# Designing a minibinder for ribosome-binding factor A

The target is bacterial ribosome-binding factor A: MGSYRLSKVRELIREEASLIIQNELKDPRIGFVTVTDVKLSSDLRYAQIFVSILEDKEKRKQTLEGLKSATPYIRKEIGKRIKLRYAPEIRITFDKSLESKTKLIKLLGSLH

The starting binder is: SRLARLLERLFEQFLKKYGIDPWADLEEAMDRFVPYLAEKLKQFLREGKLTKGEVLQIVDIFVEFYRAMDVEYQRRQEQ

Predicted structure:
């Protein structure tokens, strides 16, 4: 029961964070962002939102700065939309695992 | 799972072999682990110890492992 609720809340956060980040932020620093995963603590107090940014290093930095500035807004909106008594603390992180996956696949594919 | 345990063992062996503390700089540790992991997976493929499908499963397990390590890394930086 607890793991089902945790999984459900995580998926709701993923959906709402995607909508907010893609359609509802007005900061011009924010480029093209995809939410790739959400990790939610078992006590529902902390959510880490992983993002992919398909832009060069300088624009990526600007986008992450814009997302950091928008974090209090994103937290407030998520809490409202999924009707949690206390909105989790939000951290937005560039998804380094996907870059590493790409490198790993490339290295494995060099044998084919 | 069997494949998740294998990945964890390879990571532990990697850390021990090179004397790496992943909590000092996780991104650097993982950047160095990727080619190590690739070589071990290629070796296991050549030896018939893993199938191609199992190697692809390990790639997906690695993504989740990295994300989990990143969560823990961030928690440690807050202390």
């Amino acid at each position: 029961m607890g793991s089902y609720r945790l999984s459900k809340v995580r998926e709701l956060i993923r959906e709402e964070a995607s909508l907010i980040i893609q359609n509802e932020l007005k900061d011009p620093r924010i480029g093209f962002v995809t939410v790739t995963d959400v990790k939610l603590s078992s006590d529902l107090r902390y959510a880490q939102i992983f993002v992919s940014i398909l832009e060069d290093k300088e624009k990526r930095k600007q986008t992450l700065e814009g997302l950091k500035s928008a974090t209090p807004y994103i937290r407030k909106e998520i809490g409202k939309r999924i009707k949690l008594r206390y909105a989790p603390e939000i951290r937005i992180t560039f998804d380094k695992s996907l870059e590493s996956k790409t490198k790993l696949i490339k290295l494995l594919g060099s044998l084919h | 799972s069997r494949l998740a345990r294998l990945l964890e063992r390879l990571f532990e062996q990697f850390l021990k072999k090179y004397g790496i503390d992943p909590w000092a700089d996780l991104e650097e540790a993982m950047d160095r682990f990727v080619p190590y992991l690739a070589e071990k997976l290629k070796q296991f493929l050549r030896e018939g110890k893993l199938t191609k499908g199992e190697v692809l499963q390990i790639v997906d397990i690695f993504v989740e492992f990295y994300r989990a390590m990143d969560v823990e890394y961030q928690r440690r930086q807050e202390q």

Every structure and binding outcome here comes from computation rather than experiment.

## Q13E

Gln13, in the binder's first helix, has no lasting contact with the target. Which is predicted to bind more strongly, Q13E or its parent, the starting design?

The parent is. Glu13 makes no steady contact either, so the interface does not explain the loss.

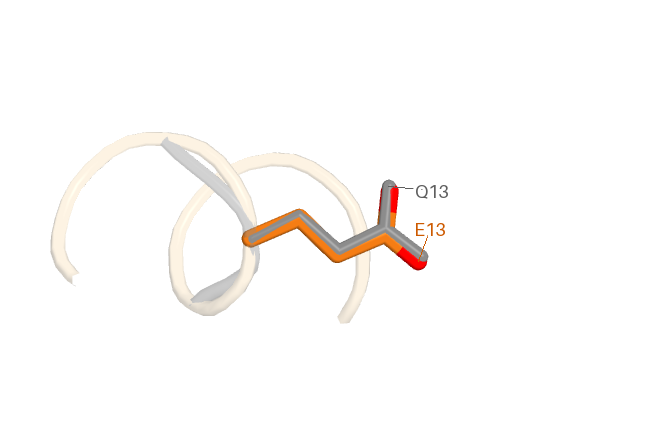
Q13E with the old binder overlaid on the new pose and no target residue near enough to draw; close-ups show old side chains gray, new ones orange and target residues blue. The close-ups each come from a single predicted structure, whose polar contacts are dashed; the description keeps to bonds found in a majority of the models.

## F62Y

Phe62, in the binder's third helix, rests against target Ser100 and Leu104. Should F62Y be considered a gain-of-binding variant?

No, it loses predicted binding. Tyr62 keeps both contacts and hydrogen-bonds to Ser100, while binder Asp25 gains a salt bridge to target Lys57. The site may fit phenylalanine closely, leaving little room for a hydroxyl beside the leucine.

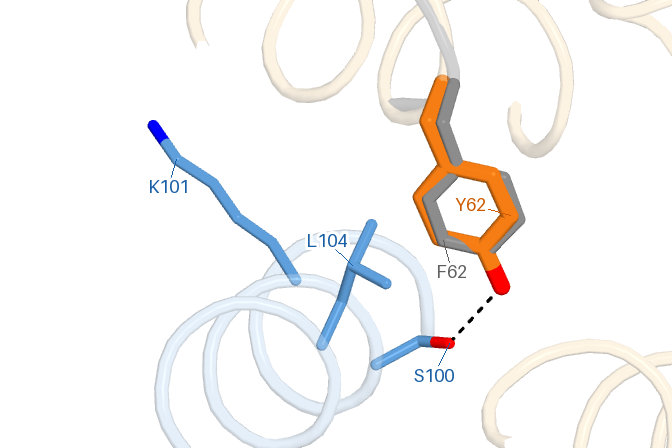
F62Y, overlaid on the new pose, with target Ser100, Lys101 and Leu104.

## Y66F

One turn along, binder Tyr66 lies across target Lys96, Ser97 and Ser100. How does Y66F affect the bound state?

The modelled complex is destabilised. Phe66 retains only the Ser97 contact, suggesting that tyrosine's hydroxyl-tipped ring suits this polar patch better.

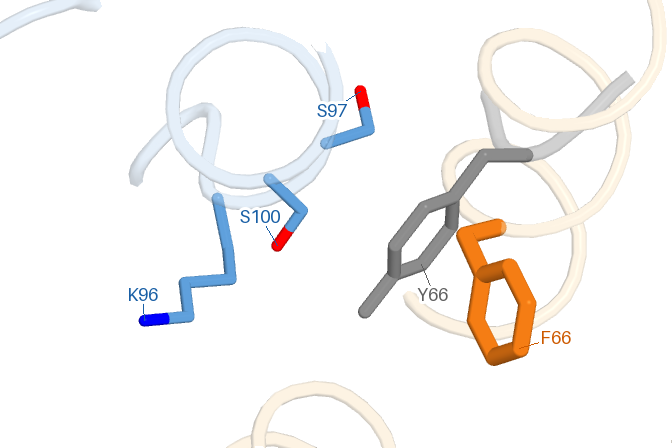
Y66F with target Lys96, Ser97 and Ser100.

## V63F

Val63, in the binder's third helix, touches target Lys101. How does V63F rank against the parent?

The parent is predicted to bind far more strongly. Phe63 reaches target Ser97 and Leu98 as well as Lys101, but touching more need not mean fitting better. The ring is probably too bulky here.

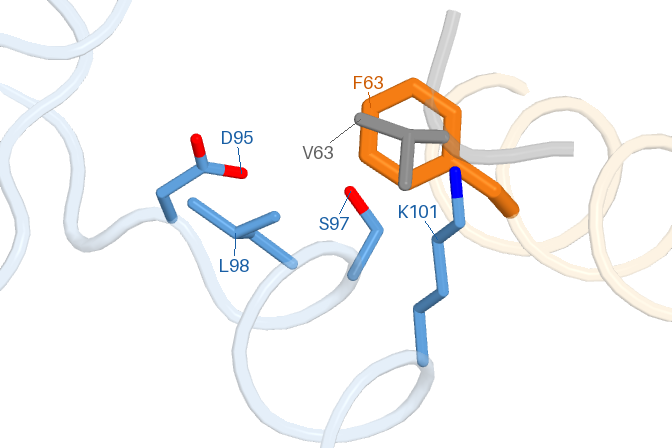
V63F with target Asp95, Ser97, Leu98 and Lys101.

## A38V

Ala38, in the binder's second helix, meets target Leu107. Does A38V gain binding?

No, predicted binding drops sharply. Val38 contacts target Leu104, Leu107 and Leu108, but binder Val59 loses Leu104 and binder Lys42 loses its hydrogen bond to target Ser110. The branched side chain may wedge apart helices that alanine lets sit close.

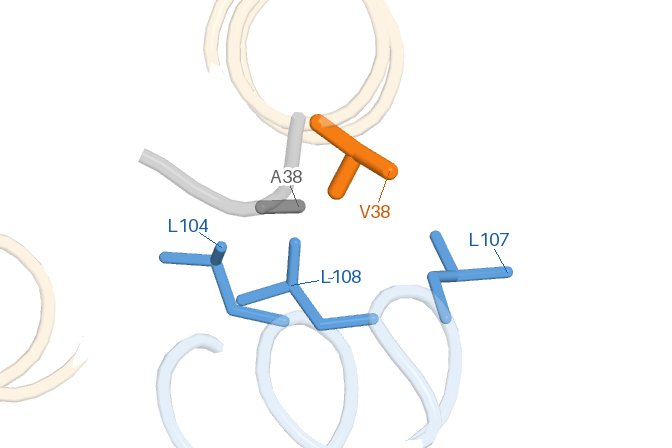
A38V with target Leu104, Leu107 and Leu108.

## L56E

Leu56, early in the binder's third helix, makes no steady target contact. What does L56E do to the bound state?

It is predicted to stabilise it greatly, and this variant becomes the parent. Glu56 has no steady partner either, though binder Gln74 now lies against target Thr93. The contacts do not account for so large a gain. Long-range attraction to the lysine-rich target helix is one possibility.

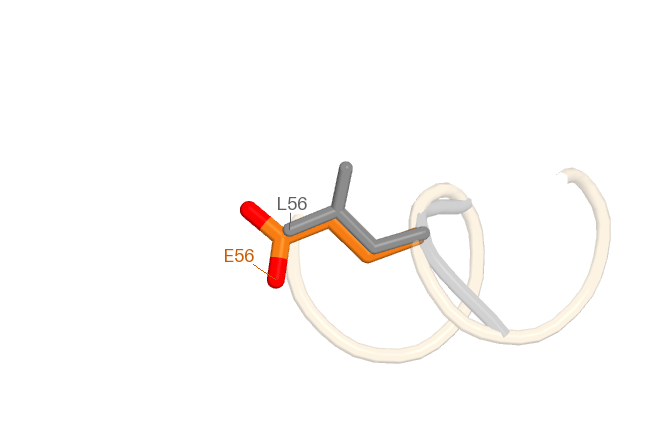
L56E, overlaid on the new pose, with no target residue near enough to draw.

## K17E

Lys17, in the binder's first helix, forms no lasting contact with the target. Which binds more strongly, K17E or the new parent?

Neither; they look equivalent in the prediction, so the parent stays. Glu17 also lacks a partner, and added negative charge evidently does not help everywhere.

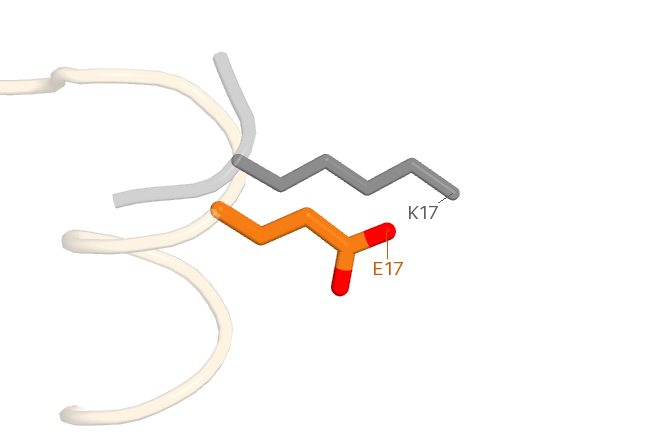
K17E, with no target residue in drawing range.

## F62I

Binder Phe62 still covers target Ser100 and Leu104. Is F62I a gain-of-binding variant?

No, the computed loss is large. Ile62 keeps Leu104 but exchanges Ser100 for Lys101, and binder Val71 parts from target Gln48. Together with the tyrosine result, this suggests that the site wants a flat, unadorned ring and that hydrophobicity alone is insufficient.

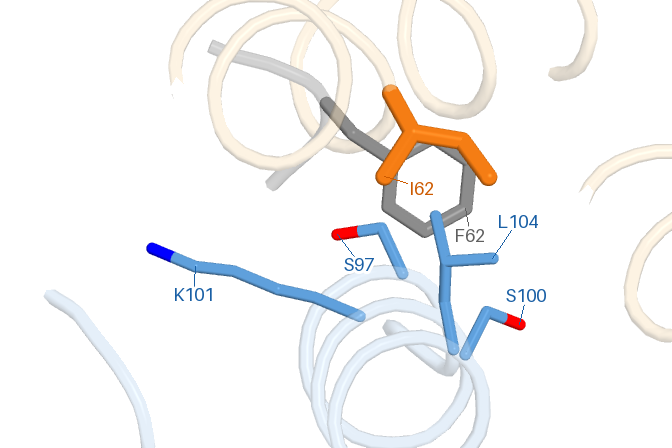
F62I with target Ser97, Ser100, Lys101 and Leu104.

## Q74E

Gln74, late in the binder's third helix, touches target Arg91 and Thr93 and hydrogen-bonds to Thr93 and the Ile92 backbone. How would you characterise the impact of Q74E on the bound state?

The modelled bound state is strongly destabilised. Glu74 keeps only the Arg91 contact, and binder Glu27 and Asp31 lose salt bridges elsewhere. Glutamine's amide can both donate and accept hydrogen bonds, whereas a carboxylate only accepts, which likely suits this target strand poorly despite the nearby arginine.

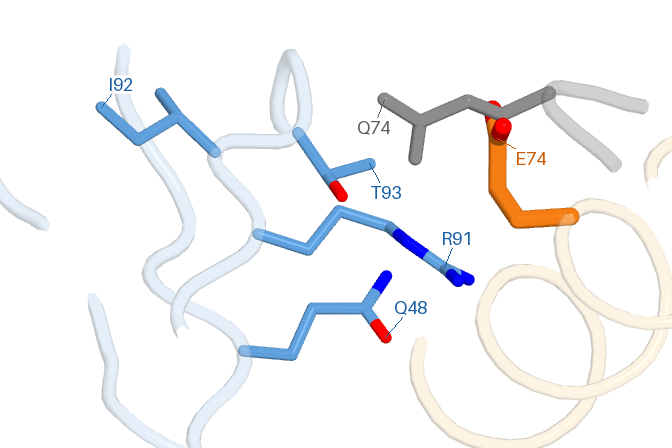
Q74E with target Gln48, Arg91, Ile92 and Thr93.

## Y66W

In the parent, binder Tyr66 spans target Lys96, Ser97 and Ser100. Does Y66W or the parent bind more strongly?

The parent does, by a wide predicted margin. Trp66 touches the same residues, but binder Val63 loses target Leu98 and binder Val71 loses target Gln48. The larger ring may shift the helix. With phenylalanine also faring worse, tyrosine seems to offer the best balance of size and polarity.

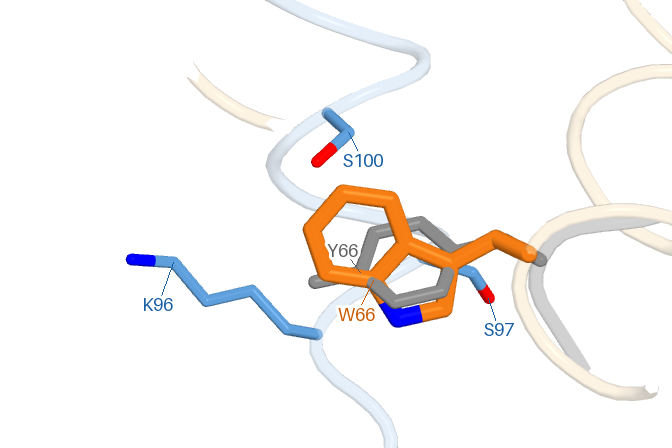
Y66W with target Lys96, Ser97 and Ser100.

## R46K

Arg46, in the binder's second helix, only grazes target Leu111. Should R46K count as a gain in binding?

No, it is predicted to lose binding. Lys46 keeps the charge but has no steady contact. Arginine's longer reach may matter, though so faint a contact is a thin explanation.

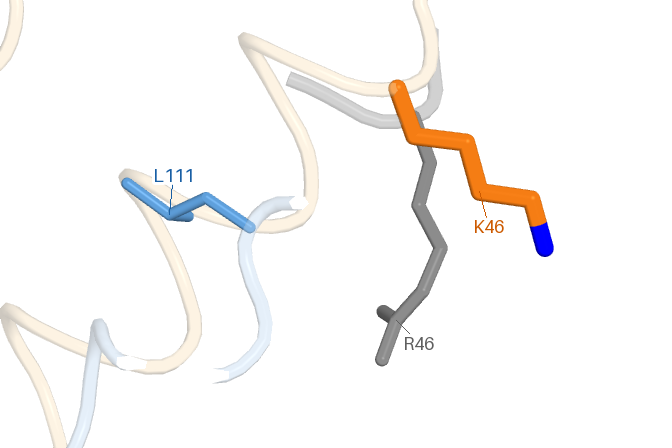
R46K with target Leu111.

## D31Y

Asp31, in the binder's second helix, forms a salt bridge with target Lys96 in the parent. What is the impact of D31Y on the bound state?

The predicted stability is essentially unaltered, and the parent is kept. Tyr31 gives up the bridge and just brushes target Lys103. Binder Glu27 loses its bridge to target Arg60, while binder Asp70 gains contacts with target Gln48 and Phe50, so losses and gains may cancel.

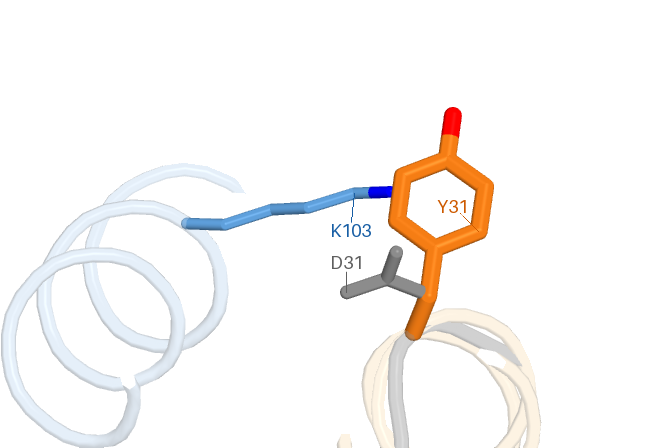
D31Y, overlaid on the new pose, with target Lys103.

## D31H

This substitution also replaces binder Asp31, the partner of target Lys96. How does D31H rank against the parent?

They are computed to be about equal, and the parent again stays. His31 hydrogen-bonds to target Lys103, with many of the same shifts elsewhere as tyrosine. The salt bridge seems replaceable, perhaps because flexible lysines accommodate different neighbours.

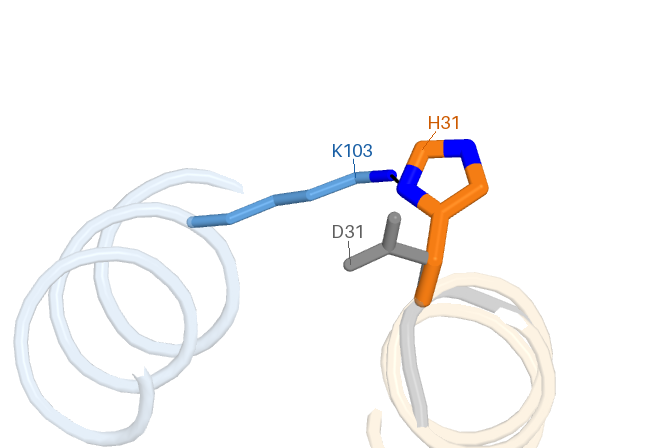
D31H, overlaid on the new pose, with target Lys103.

## K42V

Lys42, in the binder's second helix, lies along target Leu108 and Leu111 and hydrogen-bonds to Ser110 and the Leu107 backbone. Does K42V gain binding?

No, predicted binding falls steeply. Val42 touches only Leu111. Lysine probably does two jobs, covering leucines with its hydrocarbon stem and donating hydrogen bonds with its amine, and valine lacks both the reach and the donor.

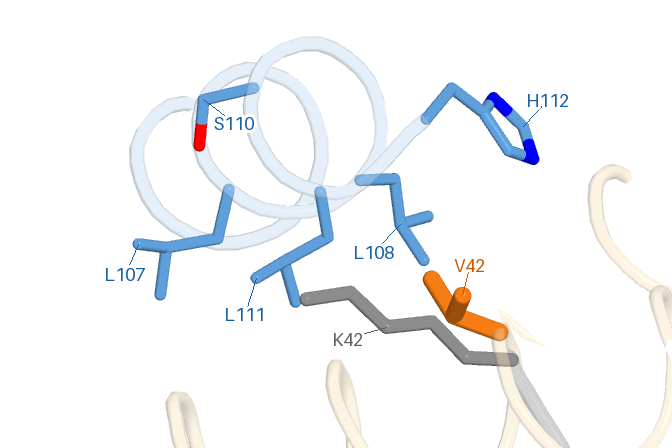
K42V with target Leu107, Leu108, Ser110, Leu111 and His112.

## E64P

Glu64, midway along the binder's third helix, forms a salt bridge with target Lys39 but sits near the like-charged target Asp37. How does the bound state respond to E64P?

It is severely destabilised in the model. Pro64 makes no steady contact, and binder Gln74 no longer rests on target Thr93. Proline lacks a backbone NH and likely distorts this interface helix, an effect that cannot be separated here from the lost salt bridge.

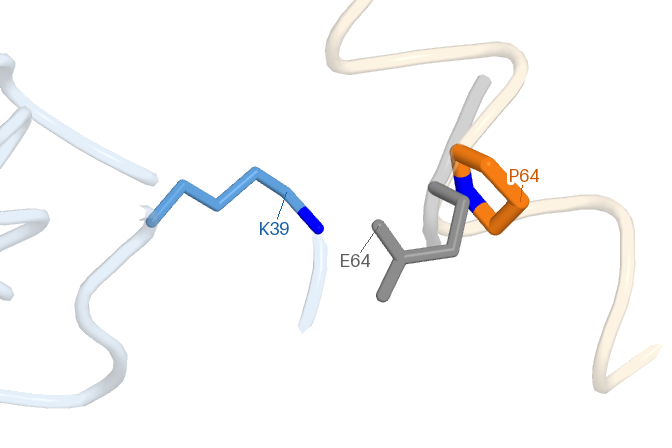
E64P with target Lys39.

## D70S

Asp70, in the binder's third helix, sits close to another negative charge, target Asp95. Which binds more strongly, D70S or the parent?

The variant is predicted to be stronger and is carried forward. Ser70 only lightly touches target Thr93 and Phe94, so the benefit probably comes from removing repulsion.

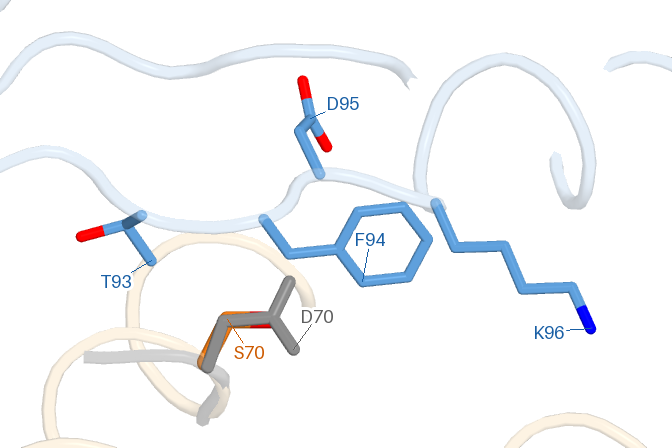
D70S with target Thr93, Phe94, Asp95 and Lys96.

## The resulting design

The best design carries L56E and D70S. It has a confidently modelled interface and is predicted to bind far better than the start.

Its sequence is: SRLARLLERLFEQFLKKYGIDPWADLEEAMDRFVPYLAEKLKQFLREGKLTKGEVEQIVDIFVEFYRAMSVEYQRRQEQ

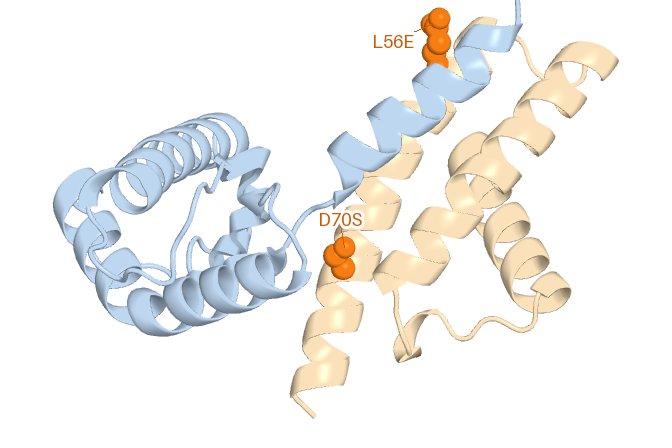
The final complex, with the target pale blue, the binder pale orange and the substituted side chains as orange spheres.

## What this target wants from a binder

The predictions favor a closely fitted hydrophobic face against the target helix bearing Leu104, Leu107, Leu108 and Leu111. Binder Val34, Leu37, Leu41, Leu45, Val55 and Val59 contribute to it, though none was varied. Among the tested binder positions, small side chains are preferred at Ala38 and Val63, a plain aromatic ring at Phe62, and tyrosine at 66 over the polar patch around target Ser97.

Around that face, the models favor side chains that can donate hydrogen bonds: binder Lys42 at the target's Leu107 backbone, and binder Gln74 at the strand holding Ile92 and Thr93. Binder Glu27, Asp60, Glu64, Arg67 and Glu78 supply salt bridges, and position 31 tolerates other residues. A small, neutral residue suits binder position 70, beside target Asp95. Glu56, Gln13 and Arg46 are also favored in the binder, for reasons their contacts leave unclear.

The predictions argue against extra bulk at snug positions, proline within the third helix, loss of hydrogen-bond donors and an acid facing target Asp95. They also caution against judging a substitution by how much of the target it touches.